# Exploring substitutions in a minibinder against a peptidase C-terminal domain protein

The binder covers a surface of strands, loops and short helical turns on its target, a peptidase C-terminal archaeal/bacterial domain-containing protein from Pseudomonadota. All structures and outcomes here come from computer prediction, with no laboratory measurement.

Target sequence: MIKSLTVSMAMLALVAPALAQDGIRIVAVQFARGASSAAMKGSIKGDEAVDYTVRVRAGQTLTVRLTTGNRSGYFNVTAPGADVAIFNGSISGKRFSVTIPSTGTYVVRVYLMRNAARRNDTANYTLNVAIL

Starting binder, 78 residues: VPKEIIIDLSKVKDAKPVEFKYKDPKTQNLIVIFSNGKKLIIDGEKGIVTVDGNIIKIDPDKYQLKLEGDKLVYKLID

Predicted structure:
């Protein structure tokens, strides 16, 4: 009954409650007509996370930046179908810019680092996603 | 306690880091693969660094891992 979950992540954003686990919400990144970037505001608390899905073609440059007043807010980037991240923001910083080698849906997860999550901190943030 | 603990990847003899794998998207889990096939493995949940079978424990509640050039730097959390 779940074999339809192989449908694109953009379509899964319409059924997010069935996939919500441990406070993880799924949001498909949408660009305005003619735009190459999007800014998405959000708020997370504690162990909450938000997964932003974005379709990228091979050869495009995916740029992601997180702005937040909470120093412990970070993002990770995961390639299509991978169970490991290609970028861990808690280790590498708050900006990612890479020319993408494989077409597919990339996942940007916004979260609070371990100690801030345990303290039940809140992060208000803006996530900027650009495909160039 | 030291303010920084540094693992200098450039000091591995006759090898260079060639791949970084960030296991589990919400944790500081990391596998560094070197050109000679050796691995450095970090379990960020348990605070365990494994290199060539040697184990170093670094308190994950006191230190945050950063990558700065060819150095893995554990910085004391204030």
């Amino acid at each position: 009954m779940i074999k339809s979950l192989t449908v694109s992540m953009a379509m899964l954003a319409l059924v997010a409650p069935a996939l919500a686990q441990d406070g993880i919400r799924i949001v498909a990144v949408q660009f305005a007509r003619g735009a190459s970037s999007a800014a998405m505001k959000g708020s997370i608390k504690g162990d909450e996370a938000v997964d932003y899905t974005v379709r990228v073609r091979a050869g495009q440059t995916l740029t992601v930046r997180l702005t937040t007043g909470n120093r412990s807010g970070y993002f990770n980037v995961t390639a299509p179908g991978a169970d490991v991240a290609i970028f861990n923001g808690s280790i590498s910083g708050k900006r990612f810019s890479v020319t993408i080698p494989s077409t597919g849906t990339y996942v940007v997860r916004v979260y609070l680092m371990r100690n801030a999550a345990r303290r039940n901190d809140t992060a208000n943030y803006t996530l900027n996603v650009a495909i160039l | 306690v030291p303010k920084e603990i540094i693992i200098d990847l450039s000091k591995v003899k006759d090898a260079k880091p060639v791949e970084f794998k960030y296991k589990d998207p919400k944790t500081q889990n990391l596998i560094v693969i070197f050109s000679n096939g050796k691995k450095l493995i970090i379990d960020g949940e348990k605070g365990i660094v494994t290199v060539d079978g040697n184990i170093i424990k670094i308190d994950p509640d006191k230190y945050q891992l950063k990558l700065e050039g060819d150095k893995l730097v554990y910085k004391l959390i204030d």

The covered surface includes a largely nonpolar patch around target I91 and M113, polar groups at N76, N88 and S90, and positive charges at R114 and R118. Each design is compared with the parent sequence, the best one so far. Substitutions are always in the binder.

## Design 1

Problem: Rate G to P at position 37 with E to G at position 45: helps, hurts, or neutral?

Solution: The pair is predicted to hurt. Binder G37 lies in a strand with no lasting target contact, while loop residue E45 forms a salt bridge with target R114. The variant cannot be placed reliably. Proline may strain the strand and glycine removes the charge, so either could be responsible.

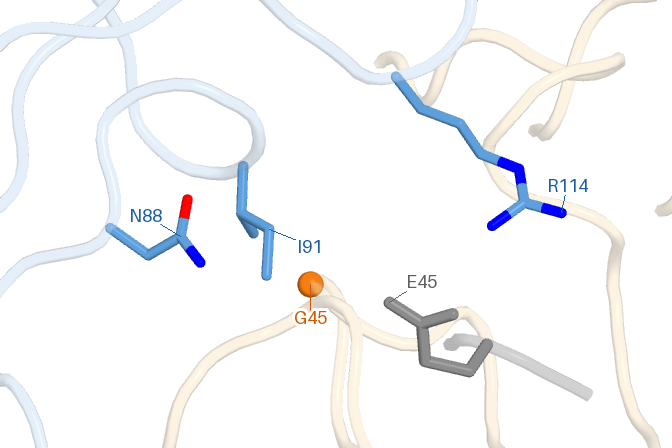
E to G at position 45, laid onto the parent's pose near target N88, I91 and R114, with the old side chain gray, the new one orange and target residues blue. Each close-up shows one of several predicted models, with close polar atoms joined by dashes; the text goes by what most predictions agree on, which may be fewer bonds.

## Design 2

Problem: Does Y to R at position 22 with L to Y at position 65 compromise recognition of the target?

Solution: Yes, predicted recognition suffers. Binder Y22, in a loop, lies along target A85 through N88 and I91, with a backbone hydrogen bond to A85. Strand residue L65 also rests against target I91. The variant's position is uncertain. Arginine may suit this mostly nonpolar patch poorly, but the two effects cannot be separated.

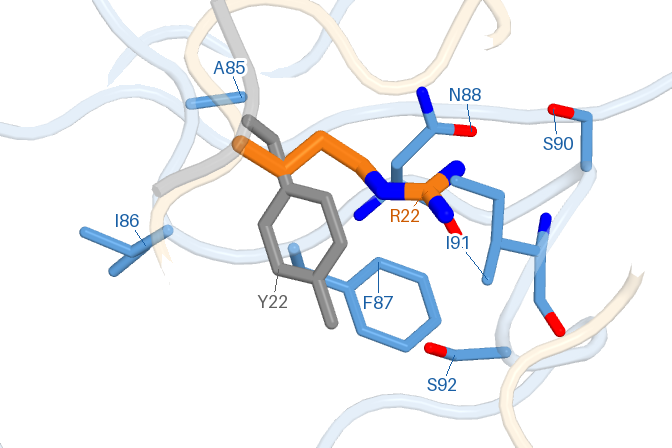
Y to R at position 22, laid onto the parent's pose beside target A85, F87, N88 and I91.

## Design 3

Problem: Weaker or stronger: the binder with K to R at position 26?

Solution: Neither, as modelled. Loop residue K26 hydrogen-bonds to the backbone of target D47 and leans on R109 and Y111. Arginine keeps the bond, adds one to the L112 backbone, and nestles against D47, Y111 and R114. However, binder Y22 loses touch with target I86, and binder T27 loses its backbone bond to target N88. Gains and losses may cancel, and the parent sequence stays.

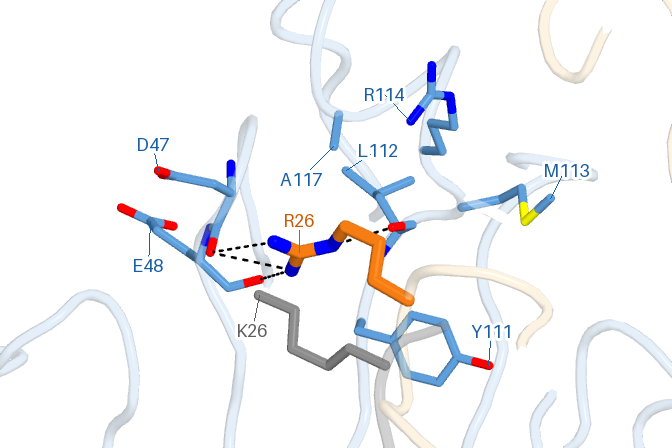
K to R at position 26, with target D47, Y111, L112 and R114.

## Design 4

Problem: Does Q to S at position 28 make this a better binder?

Solution: No, it is predicted to be worse. Loop residue Q28 hydrogen-bonds to the backbone and side chain of target S90 while lying against I91 and M113. With serine, no dependable binding arrangement emerges. It is probably too short to do both jobs.

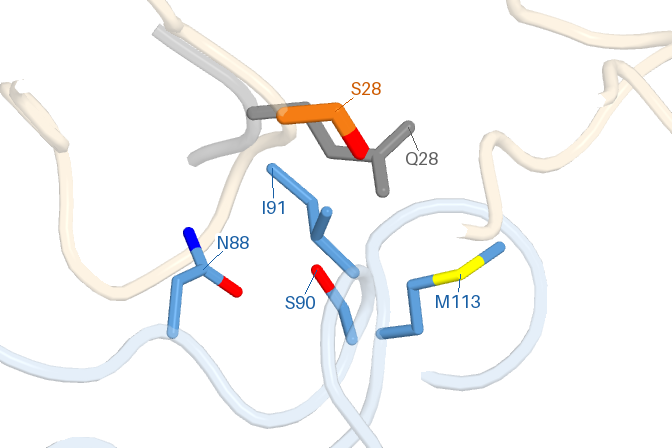
Q to S at position 28, with target S90, I91 and M113.

## Design 5

Problem: Where does Q to M at position 28 with D to L at position 61 land relative to the parent sequence?

Solution: Below it in predicted binding. Methionine lacks the amide that binder Q28 offers target S90. Leucine lacks the charge that loop residue D61 uses to pair with target R114 and R118. Placement becomes uncertain, and either loss could explain it.

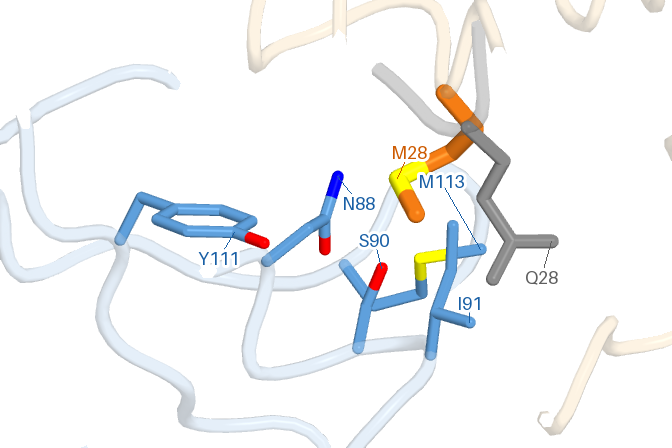
Q to M at position 28, laid onto the parent's pose near target S90, I91 and M113.

## Design 6

Problem: Rate D to P at position 61 with K to L at position 66: helps, hurts, or neutral?

Solution: In the model, it hurts. Strand residue K66 hydrogen-bonds to target Y74 and the S90 backbone, which a leucine side chain cannot do. Proline also removes the salt bridges of binder D61. No convincing complex forms, and the blame cannot be divided.

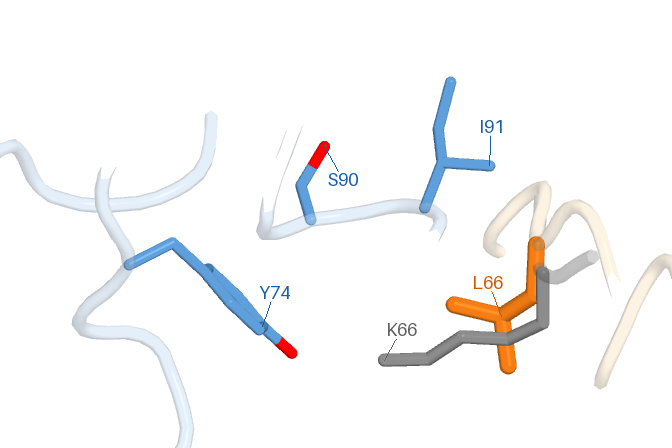
K to L at position 66, laid onto the parent's pose beside target Y74, S90 and I91.

## Design 7

Problem: Does D to P at position 61, on its own, compromise recognition?

Solution: Yes, it is expected to. Binder D61 pairs with target R114 and R118, and its backbone bonds to N115. Proline alone leaves the binding mode unresolved. Lost charge is a plausible cause shared with the leucine variant, though proline also constrains the loop.

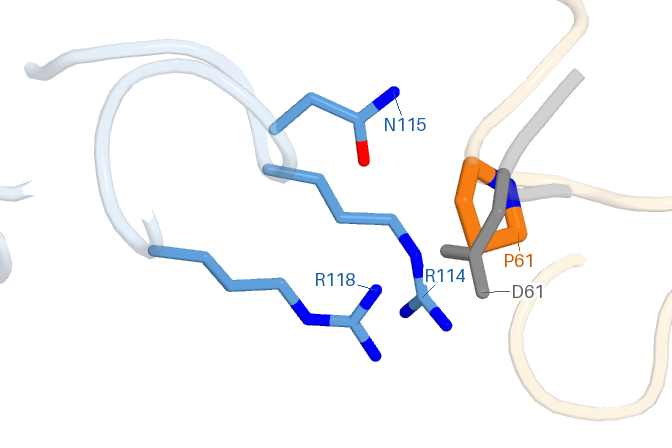
D to P at position 61, laid onto the parent's pose near target R114, N115 and R118.

## Design 8

Problem: Weaker or stronger: the binder with D to I at position 24 and E to L at position 45?

Solution: Weaker, by prediction. Loop residue D24 only grazes target D83, whereas binder E45 pairs with target R114. The variant has no well-defined placement. As in design 1, that salt bridge is removed, but a second substitution again prevents a firm conclusion.

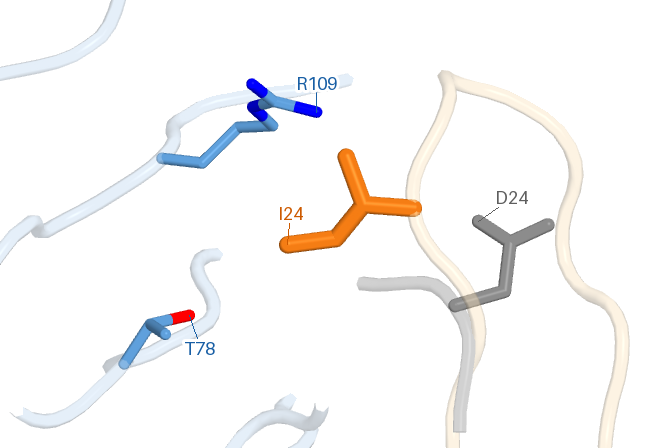
D to I at position 24, with target T78 and R109.

## Design 9

Problem: Does Y to L at position 22 make this a better binder?

Solution: No, the model rates it worse and cannot position it reliably. Binder Y22 spreads across target A85 through N88 and I91. Leucine is hydrophobic but smaller, so this result, alongside the arginine variant, suggests that the broad aromatic ring matters.

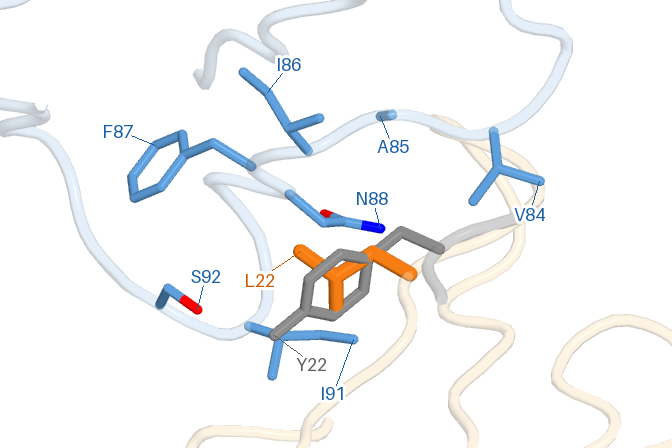
Y to L at position 22, with target A85, I86, F87, N88 and I91.

## Design 10

Problem: Where does K to R at position 26 with T to S at position 27 land relative to the parent sequence?

Solution: Above it in predicted binding. Where lysine bonded only to the target D47 backbone, arginine also reaches the backbones of E48 and L112, and lies against D47, Y111, R114 and A117. Binder S27 merely brushes target N88, giving up threonine's backbone bond. Since arginine alone was neutral, serine evidently contributes, perhaps by letting the loop settle differently. Both substitutions enter the parent sequence.

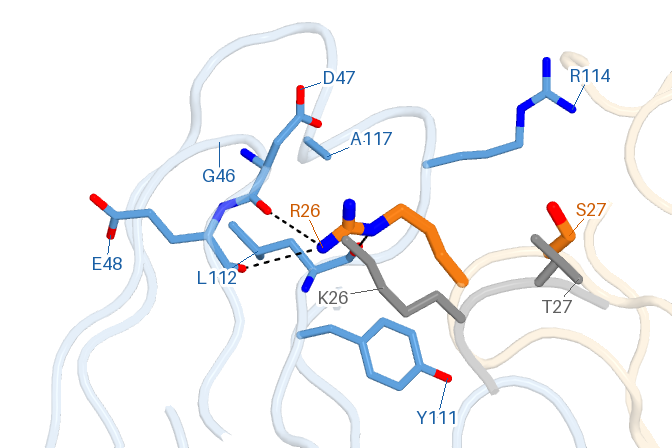
K to R at position 26 and T to S at position 27, with target D47, E48, Y111, L112 and R114.

## Design 11

Problem: Rate G to A at position 44 with L to T at position 65: helps, hurts, or neutral?

Solution: It is predicted to hurt badly, leaving no trustworthy complex. Binder G44, in a loop, hardly meets target R114, while binder L65 rests on target I91. Threonine offers less nonpolar surface, and alanine may restrict the loop. Either could contribute.

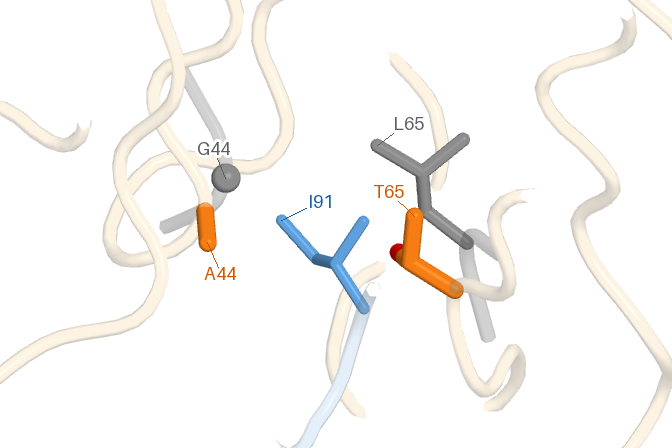
G to A at position 44 and L to T at position 65, with target I91.

## Design 12

Problem: Does L to Y at position 65, on its own, compromise recognition?

Solution: Yes, computed recognition declines. Binder L65 sits against target I91, and with tyrosine the binder's placement is uncertain. An aromatic ring can also cover an isoleucine, so the contacts do not explain the loss.

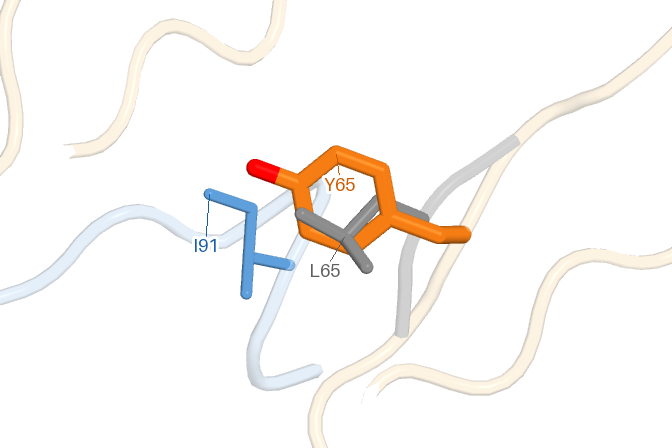
L to Y at position 65, with target I91.

## Design 13

Problem: Weaker or stronger: the binder with D to K at position 24 and Q to I at position 28?

Solution: Much weaker, as modelled, with no settled arrangement. Binder D24, now just skimming target N88, has its charge reversed. Isoleucine cannot reproduce the side-chain bonds from binder Q28 to target S90. This fits a need for glutamine's length and polarity, though the charge reversal may also matter.

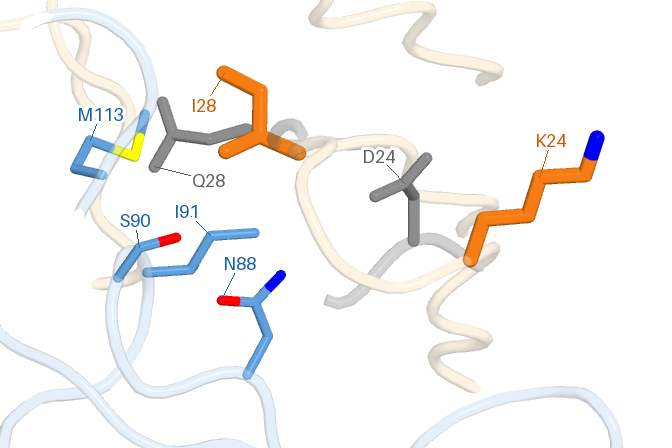
D to K at position 24 and Q to I at position 28, laid onto the parent's pose near target N88, S90, I91 and M113.

## Design 14

Problem: Does P to K at position 25 make this a better binder?

Solution: No, it is expected to be worse. Loop residue P25 now makes a backbone hydrogen bond to target Y111. The lysine variant cannot be docked with confidence. A long, positive side chain may be unwelcome near target R109.

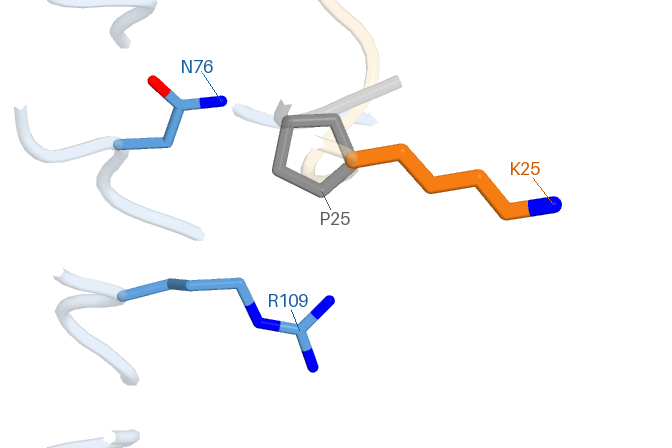
P to K at position 25, with target N76 and R109.

## Design 15

Problem: Where does R to K at position 26 land relative to the parent sequence?

Solution: Below it, in the prediction. Binder R26 bonds to the backbones of target D47, E48 and L112, and restoring lysine leaves the complex ill-defined. Binder S27 thus does not sustain the gain of design 10 alone, and the two substitutions appear to work together.

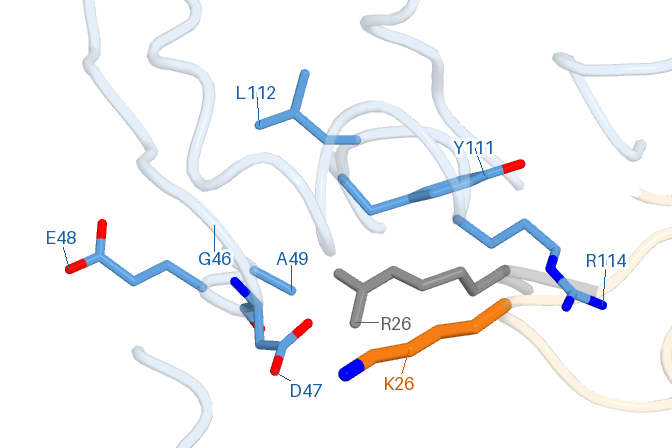
R to K at position 26, laid onto the parent's pose near target D47, E48, Y111 and L112.

## Design 16

Problem: Rate P to S at position 25: helps, hurts, or neutral?

Solution: It is predicted to help. The backbone bond at this position moves from target Y111 to N76. Binder R26 gains contact with target M113 and a backbone-to-backbone bond with R114, and binder Y22 bonds to target S92. Bonds from binder R26 to target E48 and from binder K66 to target S90 disappear. Serine may free the loop without lysine's bulk or charge, and it joins the parent sequence.

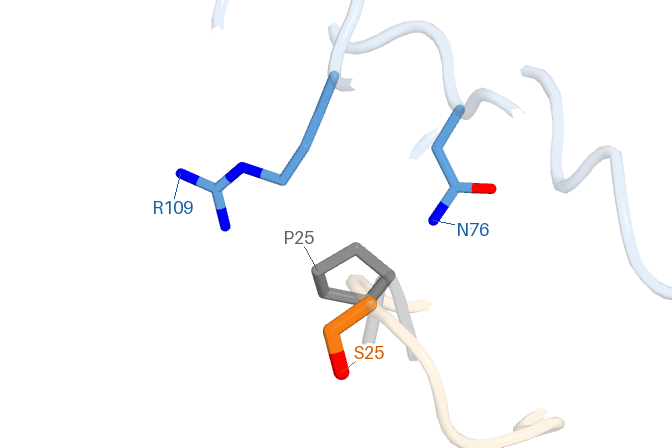
P to S at position 25, with target N76 and R109.

## Design 17

Problem: With S25 in the binder, does R to K at position 26 compromise recognition?

Solution: Yes, modelled recognition drops. Lysine keeps the bond to the target D47 backbone and the contact with Y111, but loses arginine's hold on L112, M113, R114 and A117. Arginine's broad, flat tip, with its several hydrogen-bond donors, probably spans this site better.

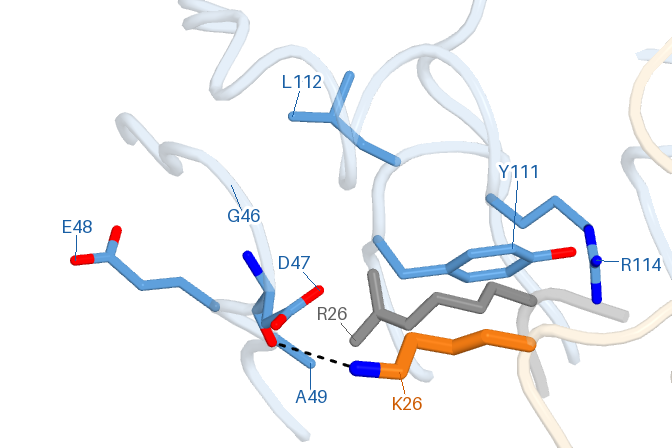
R to K at position 26, with target D47, Y111, L112 and R114.

## Design 18

Problem: Weaker or stronger: the binder with L to K at position 30?

Solution: Far weaker, by prediction, with no reliable placement. Strand residue L30 only just reaches target I91, so lost contact explains little. Lysine might disturb the binder's own packing or bring charge too near the nonpolar patch.

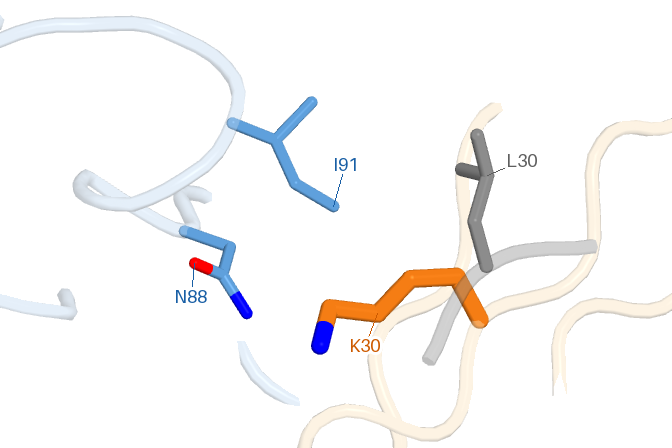
L to K at position 30, with target N88 and I91.

## Design 19

Problem: Does L to Y at position 65 make the current parent sequence a better binder?

Solution: Yes, a far better one in the model. Tyrosine rests on target I91, as leucine did. Binder K66 now lies against target Y74 and S90, and the backbone bond to target N115 passes from binder D61 to P60. Binder Y22 loses its bond to target S92, and Q28 its bond to the target S90 side chain.

These shifts do not readily explain so large a gain. The same substitution hurt in design 12, whose parent differed only in having P25, so the benefit appears to depend on binder S25. Tyrosine is kept.

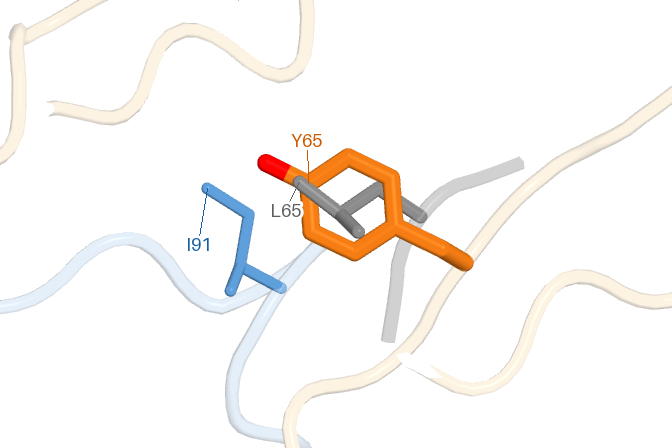
L to Y at position 65, with target I91.

## What the target wants from a binder

Design 19 is the best overall, with a confidently modelled interface and far better predicted binding than the start. It carries P to S at position 25, K to R at position 26, T to S at position 27 and L to Y at position 65.

Final sequence: VPKEIIIDLSKVKDAKPVEFKYKDSRSQNLIVIFSNGKKLIIDGEKGIVTVDGNIIKIDPDKYQYKLEGDKLVYKLID

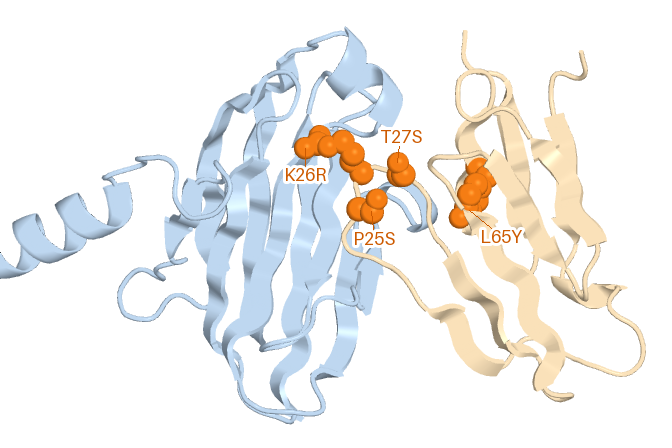
The whole final complex, with the target pale blue, the binder pale orange and side chains that differ from the start as orange spheres.

The predictions favor nonpolar cover for target I91, supplied by aromatic binder residues Y22 and Y65, with a backbone bond from binder L67. Binder Q28 suits the boundary between target S90, I91 and M113, which seems to call for a long side chain with a polar tip. Binder K66 bonds to target Y74, though it was never tested alone.

They also favor arginine at binder position 26, bridging the backbones of target D47, L112 and R114, with small serines on either side. Acidic binder residues meet the target's arginines: E45 and D61 face R114 and R118, and D24 faces R109. Among these, only D61 was changed in isolation.

The modelled results argue against removing those acids, placing lysine at binder positions 25, 26 or 30, or replacing Y22 or Q28 with smaller residues. They also caution against judging a substitution in only one setting, since R26 pays off only alongside S27, and Y65 only once S25 is present.